The target was ribosomal protein S18-alanine N-acetyltransferase from Hyphomicrobium.

Target sequence: MPSAAIPLDPKNLSLLWASPERAEEIAALHARLFEQAWDAESIIRLIEHPASSSFIAQIREPRALAGFVIGRIAADEAEVLSIGVAPEWQRRGIGRHMAEGLVRAARRAEVKRLFLEVAADNDAAITLYEGLGFKIVGARKAYYQRAGAANVDAVILALDL

Starting minibinder sequence: MKRRSYQVEIKHKGKTYRFKKEDGDNAAIDLFGLLMAFRKKGFDTSEALKELKKQSDELYLDR

A model of the two together, with the target as the first chain:
Amino acid sequence: MPSAAIPLDPKNLSLLWASPERAEEIAALHARLFEQAWDAESIIRLIEHPASSSFIAQIREPRALAGFVIGRIAADEAEVLSIGVAPEWQRRGIGRHMAEGLVRAARRAEVKRLFLEVAADNDAAITLYEGLGFKIVGARKAYYQRAGAANVDAVILALDL
Amino acid sequence: MKRRSYQVEIKHKGKTYRFKKEDGDNAAIDLFGLLMAFRKKGFDTSEALKELKKQSDELYLDR
Repeated sequence: MPSAAIPLDPKNLSLLWASPERAEEIAALHARLFEQAWDAESIIRLIEHPASSSFIAQIREPRALAGFVIGRIAADEAEVLSIGVAPEWQRRGIGRHMAEGLVRAARRAEVKRLFLEVAADNDAAITLYEGLGFKIVGARKAYYQRAGAANVDAVILALDL
Repeated sequence: MKRRSYQVEIKHKGKTYRFKKEDGDNAAIDLFGLLMAFRKKGFDTSEALKELKKQSDELYLDR
């Protein structure tokens, strides 16, 4: 069934640096989205790493953390380590907006390839990334754990810049 | 409501390069990409990156 959310007013959304002071909020959101959740200490370490390229999607009114992207840029490559949108803010284009912003920043940084991994059963995310020009280049067997079910492969996608 | 901006600088071989970008959807991430491009060219961007991060934190409180 098609379901279209009303896109957010662009004036009500900002992509901001993922500050370590926001790590508890990011960890809480991560735990809502992923069964193998990262704690705040791990997120601080990732954000503070010199290669970090990590941002949040901040809603202005009401004030809310709508999403995050934790990534890194090193040499000629960039990687999305985790990306997520809060369930109550999904289907409004926020995930696409974050991904597009990261691609643009990677191009400015003269990165040659951007990688990410996504669960093989995440059809919406795969469709989004393929729409941005990413191609599937590999898989990791049984990478994501699911409660009460078989593990799910990770699909590795890459975008040549 | 007043528009806010990012303002950072890089010092290199006795010259100062200043960058200002009005806050918007992608201002922080776009400026980050620019600083990374300068780093690849051998500029020391470490203080500018720290300042960008600080300004991003401050702008969150003003939105």

All structures and all effects of sequence changes were inferred by computation, not measured.

The first candidate was I29->P, in the binder's first helix, where isoleucine lay against the target's F55, G101 and A105. With proline introduced, predicted affinity fell. No reliable pose emerged, probably because proline disrupts helices and reaches less far.

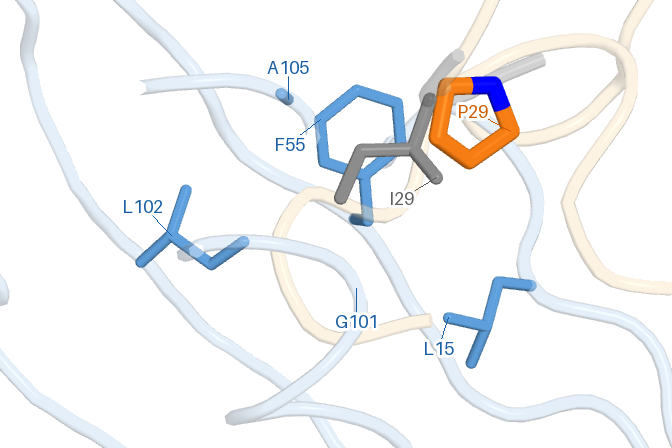
I29->P overlaid on the earlier pose near the target's F55, G101 and A105, with the old side chain gray, the new one orange and target residues blue. The close-ups each come from a single predicted structure, whose polar contacts are dashed; the text goes by what most predictions agree on, which may be fewer bonds.

Next door, D30->S replaced an aspartate that formed a salt bridge with the target's R104. Engagement was predicted to be impaired. The binder's placement became uncertain, plausibly because serine cannot supply the complementary charge.

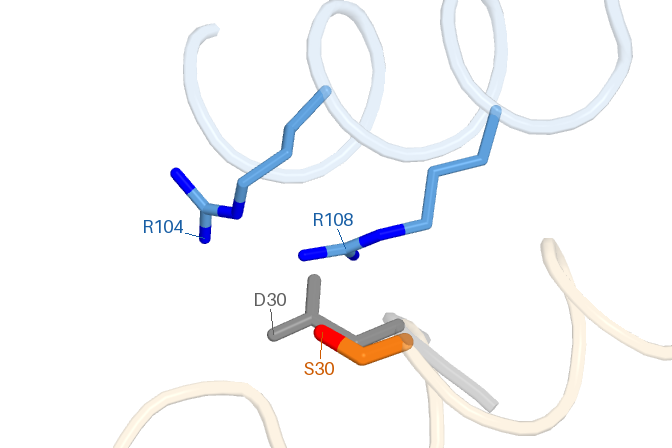
D30->S overlaid on the earlier pose, beside the target's R104 and R108.

D30->P/Y60->T changed that same aspartate and a second-helix tyrosine resting on the target's L16, R22 and Q58. As for this pair, the binder ended up binding worse in the prediction. It found no convincing pose, and either the proline or the missing ring could have been responsible.

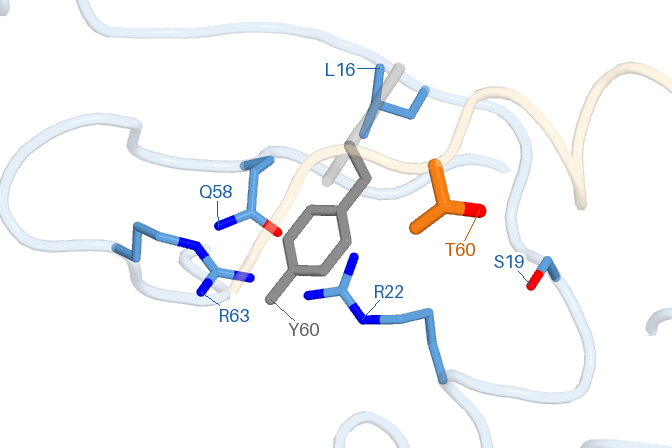
Y60->T with the target's L16, R22 and Q58.

Y6->D/R63->Y altered a strand residue that grazed the target's L16 and the binder's terminal arginine, which hydrogen-bonded to the target's S14 and R63. Modelled affinity was lower than for the starting design. The pose was unresolved, and the two effects could not be separated.

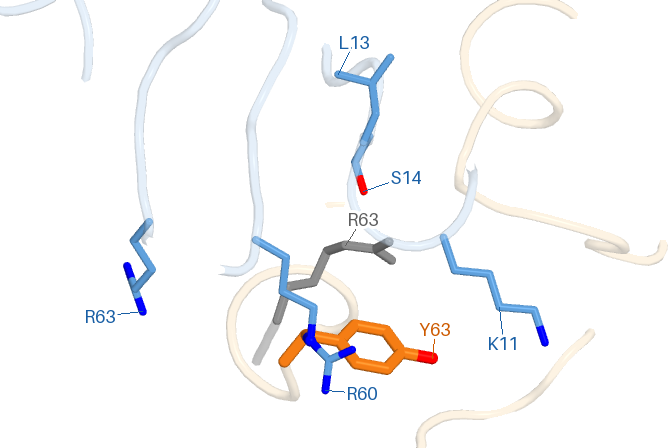
R63->Y with the target's S14, R60 and R63.

R63->H changed that arginine alone, which also sat near the like-charged target R60. With histidine introduced, predicted affinity held steady. Histidine made no lasting contact, but new bonds from binder D30 and K41 to target R108 and E110, respectively, may have compensated.

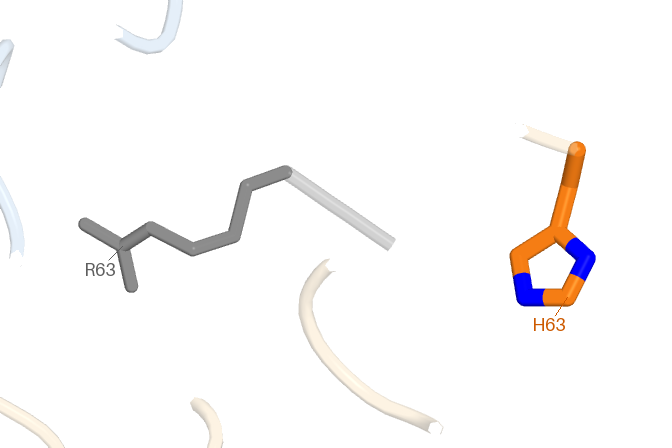
R63->H with the old binder overlaid on the new pose, and no target residue near enough to draw.

L34->I, in the first helix, replaced a leucine that just brushed the target's R108. Engagement was expected to be preserved. Isoleucine settled against R108, suggesting room for either of these similarly sized side chains. The substitution was not kept.

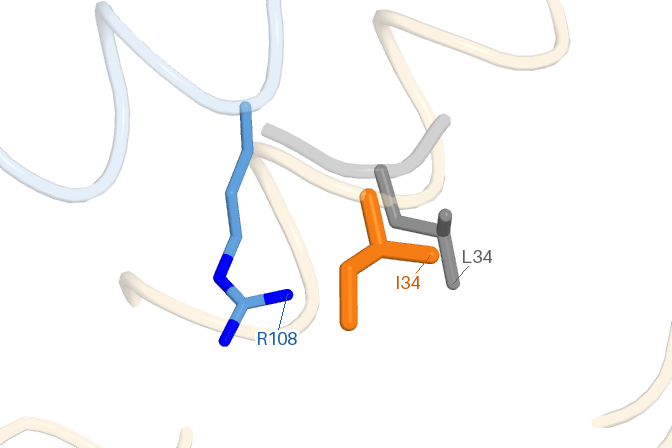
L34->I beside the target's R108.

One turn along, A37->V enlarged an alanine that scarcely reached the target's R108 and A109. The binder ended up binding about as well as before, by prediction. Valine met R108 and the pose shifted, gaining contacts with target L13 and L16 while losing others with S53, F55 and R104. These perhaps cancelled, and the starting design stayed in place.

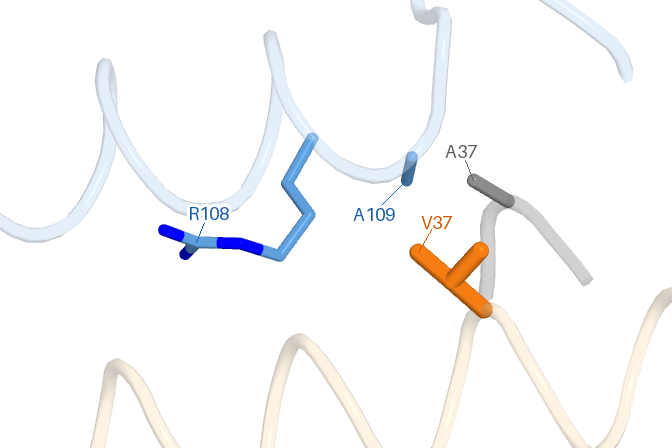
A37->V with the target's R108 and A109.

I29->R/K53->L changed the isoleucine facing the target's F55 and a second-helix lysine lying on the target's W17. Computed affinity was lower. No dependable pose remained. A charge in that nonpolar patch was a plausible cause, though neither substitution was tested alone.

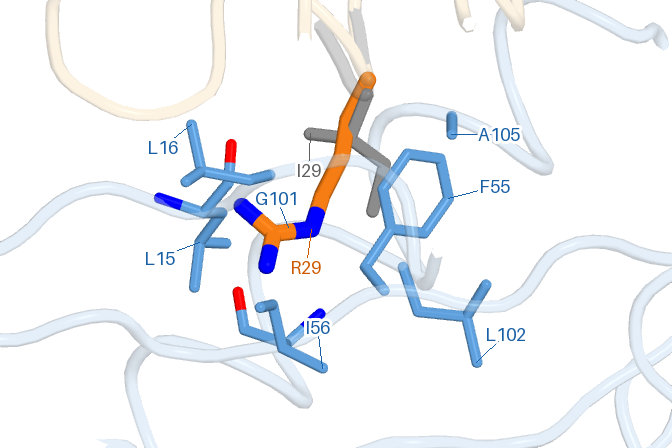
I29->R overlaid on the earlier pose, near the target's F55, G101 and A105.

Y6->A/K40->V replaced the peripheral tyrosine and a first-helix lysine that formed a salt bridge with target D76 and a hydrogen bond to the target E110 backbone. With both introduced, predicted affinity fell. The complex was poorly defined. Valine can make neither interaction, but the tyrosine's loss may also have mattered.

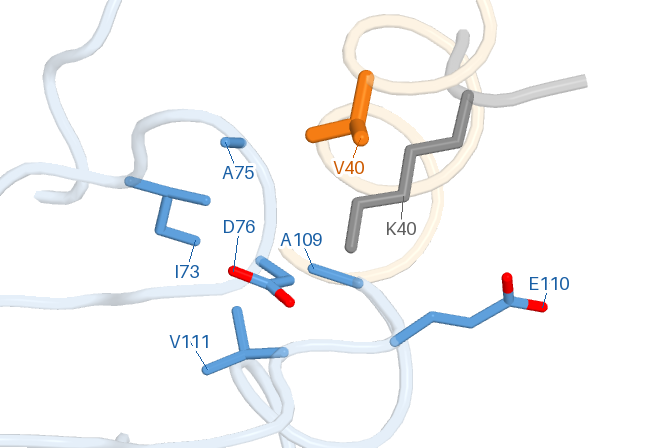
K40->V with the target's A75, D76 and E110.

S56->T/D57->M lay in the second helix. Serine touched the target's W17 and hydrogen-bonded to its backbone, while aspartate bonded to target S19 near the like-charged E21. Engagement was predicted to be enhanced, making this the best design so far. Threonine hydrogen-bonded to W17 and also reached target L16, which methionine only grazed. Added nonpolar contact or relief of charge repulsion could have helped, outweighing contacts lost in the first helix.

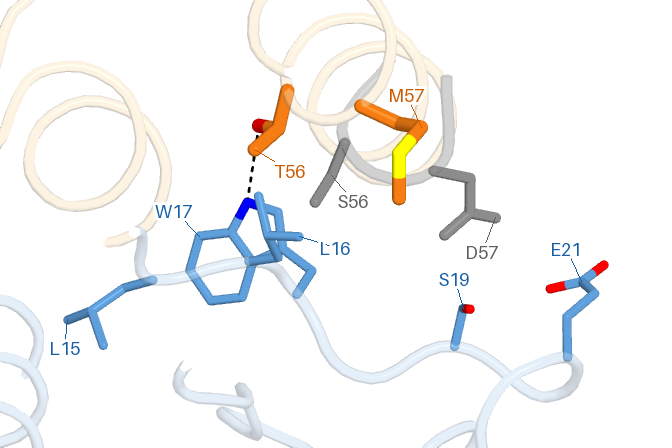
S56->T/D57->M with the target's L16, W17, S19 and E21.

On that background came I29->L, where isoleucine now touched the target's G101, R104 and A105. The binder ended up binding far better in the model, and leucine was carried forward. It lay against target F55 and G101. Leucine suits helices and branches farther from the backbone, which probably let it fit this nonpolar patch more comfortably.

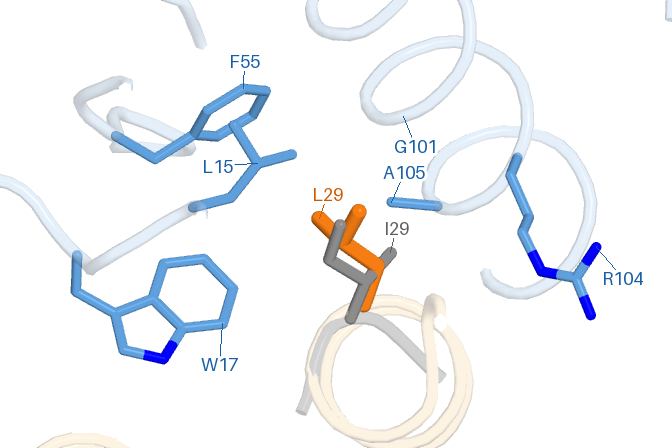
I29->L with the target's F55, G101, R104 and A105.

M36->A shortened a first-helix methionine that reached the target's I73 and A109. Predicted affinity was much lower than for the best design so far. No trustworthy pose survived, suggesting that the long side chain filled a space alanine could not.

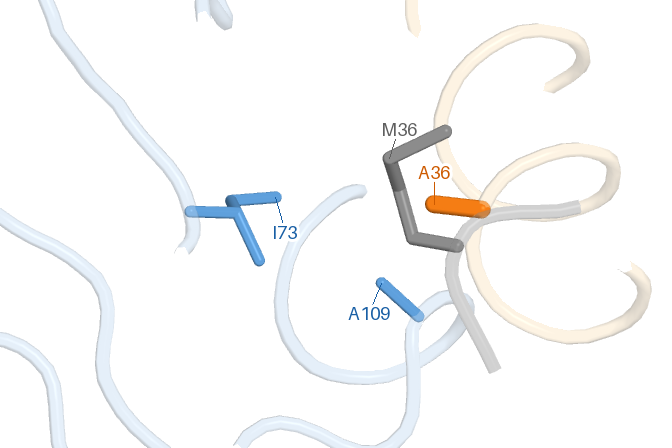
M36->A with the target's I73 and A109.

Y60->E replaced the tyrosine, which now covered the target's S14, L16 and R60. With glutamate introduced, computed affinity fell sharply. The binder had no clear placement. Even with a target arginine nearby, a negative charge seemed a poor replacement for the ring's broad surface.

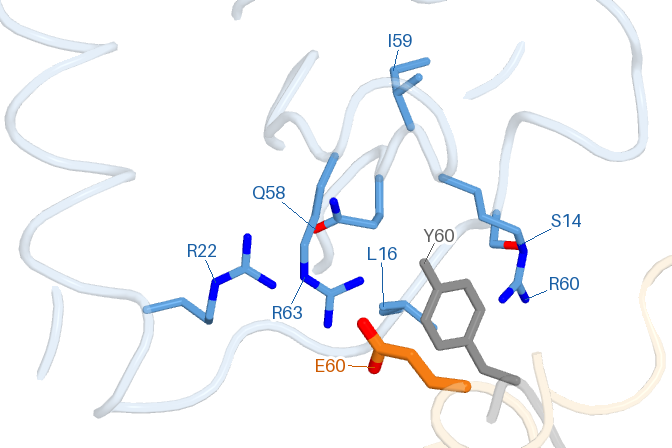
Y60->E overlaid on the earlier pose, near the target's S14, L16 and R60.

A37->L changed an alanine that by now touched the target's A109 and E110. Engagement was expected to be enhanced, and this became the best design so far. Leucine kept both partners, while binder D25 gained contacts with target S14 and L15, including a hydrogen bond to the L15 backbone. The longer side chain may have seated the whole helix better.

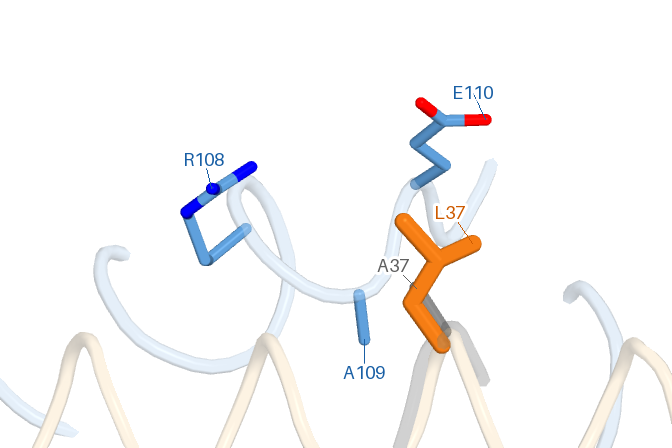
A37->L with the target's R108, A109 and E110.

R63->V removed the terminal arginine and its hydrogen bond to the target's S14. The binder ended up binding far worse in the prediction. Valine found no stable partner, and binder D25 lost its hold on target S14 and L15. Histidine had also lacked contacts here without a predicted cost in the starting design, so the missing bond alone did not explain the result.

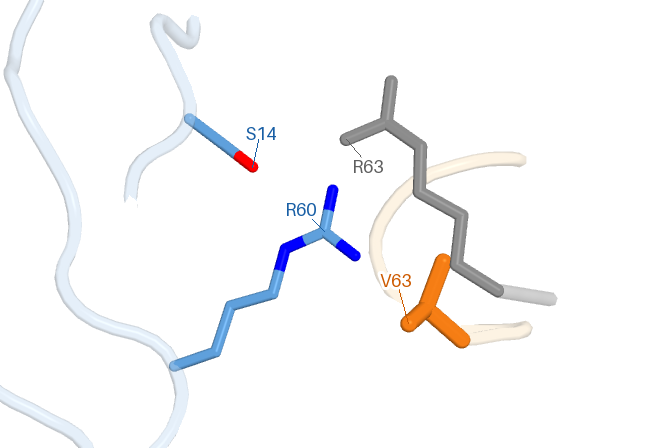
R63->V with the target's S14 and R60.

Y60->E then returned on the current background, where the tyrosine touched the target's S14, L16, Q58 and R60. Modelled affinity was again far lower. No credible pose appeared, reinforcing the inference that this surface favored the ring.

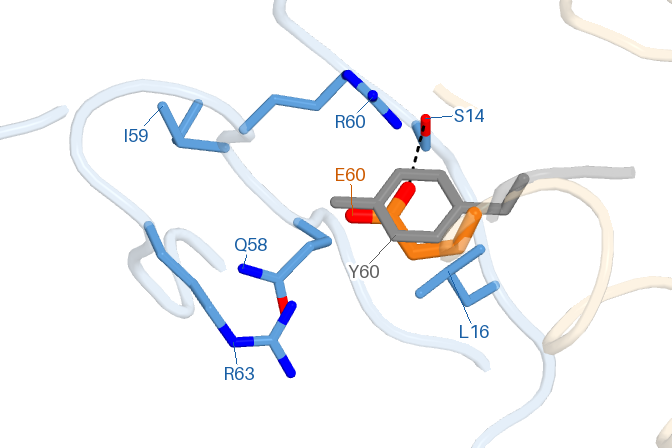
Y60->E with the target's S14, L16, Q58 and R60.

L34->F changed a leucine that now rested on the target's R108. With phenylalanine introduced, predicted affinity dropped steeply. The ring still touched R108, but hydrogen bonds from binder D25 to target H97 and from binder R39 to the target P50 backbone disappeared. Unlike isoleucine, it may have been bulky enough to displace the helix.

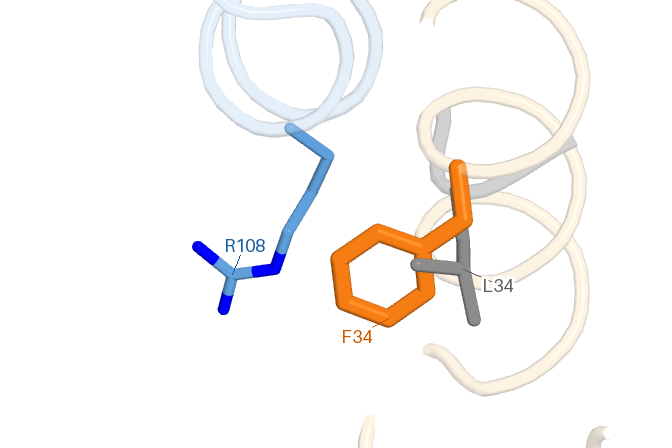
L34->F beside the target's R108.

D25->R/T56->I altered both helices. Aspartate hydrogen-bonded to the target's H97 and L15 backbone, while threonine touched target L16 and bonded to W17. Engagement was predicted to be severely impaired. The pose became indeterminate, and either the charge reversal or the lost hydroxyl might have been to blame.

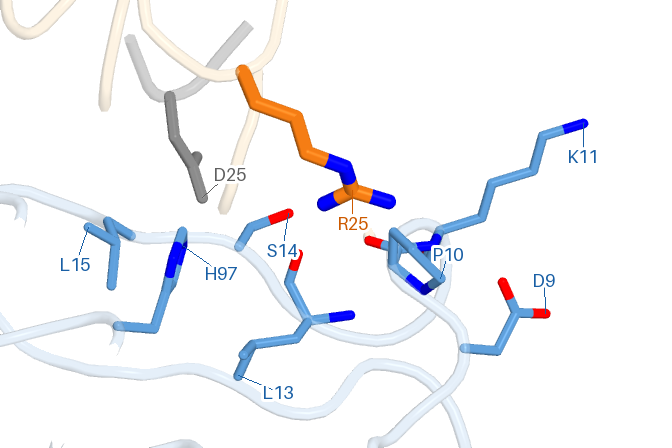
D25->R overlaid on the earlier pose, near the target's S14, L15 and H97.

L37->F replaced the leucine lying on the target's A109 and E110. The binder ended up binding much worse in the model. Phenylalanine kept both partners, but binder D25 lost its contacts with target S14 and L15. The site seemed selective for size and shape, with valine earlier offering no gain and the ring probably too large.

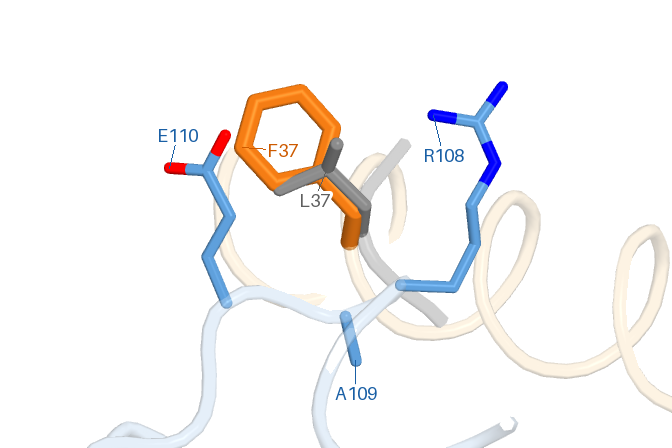
L37->F with the target's R108, A109 and E110.

The best design overall carried I29->L/A37->L/S56->T/D57->M and was predicted to bind far better than the start, with a confidently modelled interface.

Final sequence: MKRRSYQVEIKHKGKTYRFKKEDGDNAALDLFGLLMLFRKKGFDTSEALKELKKQTMELYLDR

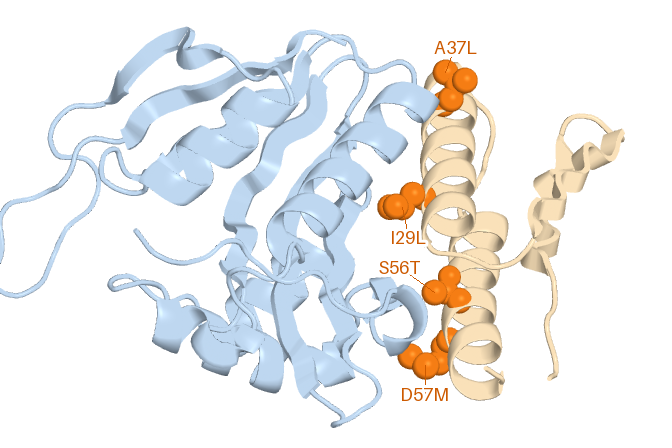
The final complex, with the target pale blue, the binder pale orange and side chains differing from the start as orange spheres.

The predictions favored well-fitted nonpolar side chains along the binder's first helix: leucine at 29 against target F55 and G101, methionine at 36 against target I73, and leucine at 37 against target A109 and E110. Position 34 tolerated leucine or isoleucine beside target R108.

Polar contacts framed this patch. Binder D30 paired with target R104, binder D25 with target H97 and the L15 backbone, and binder K40 with target D76, although the last two binder positions were only changed alongside others.

Along the second helix and tail, the predictions favored T56 and M57 together near target L16 and W17, tyrosine at 60 across target S14, L16, Q58 and R60, and arginine at 63 beside target S14. They argued against proline in the first helix, serine at 30, alanine at 36, phenylalanine at 34 or 37, glutamate at 60 and valine at 63.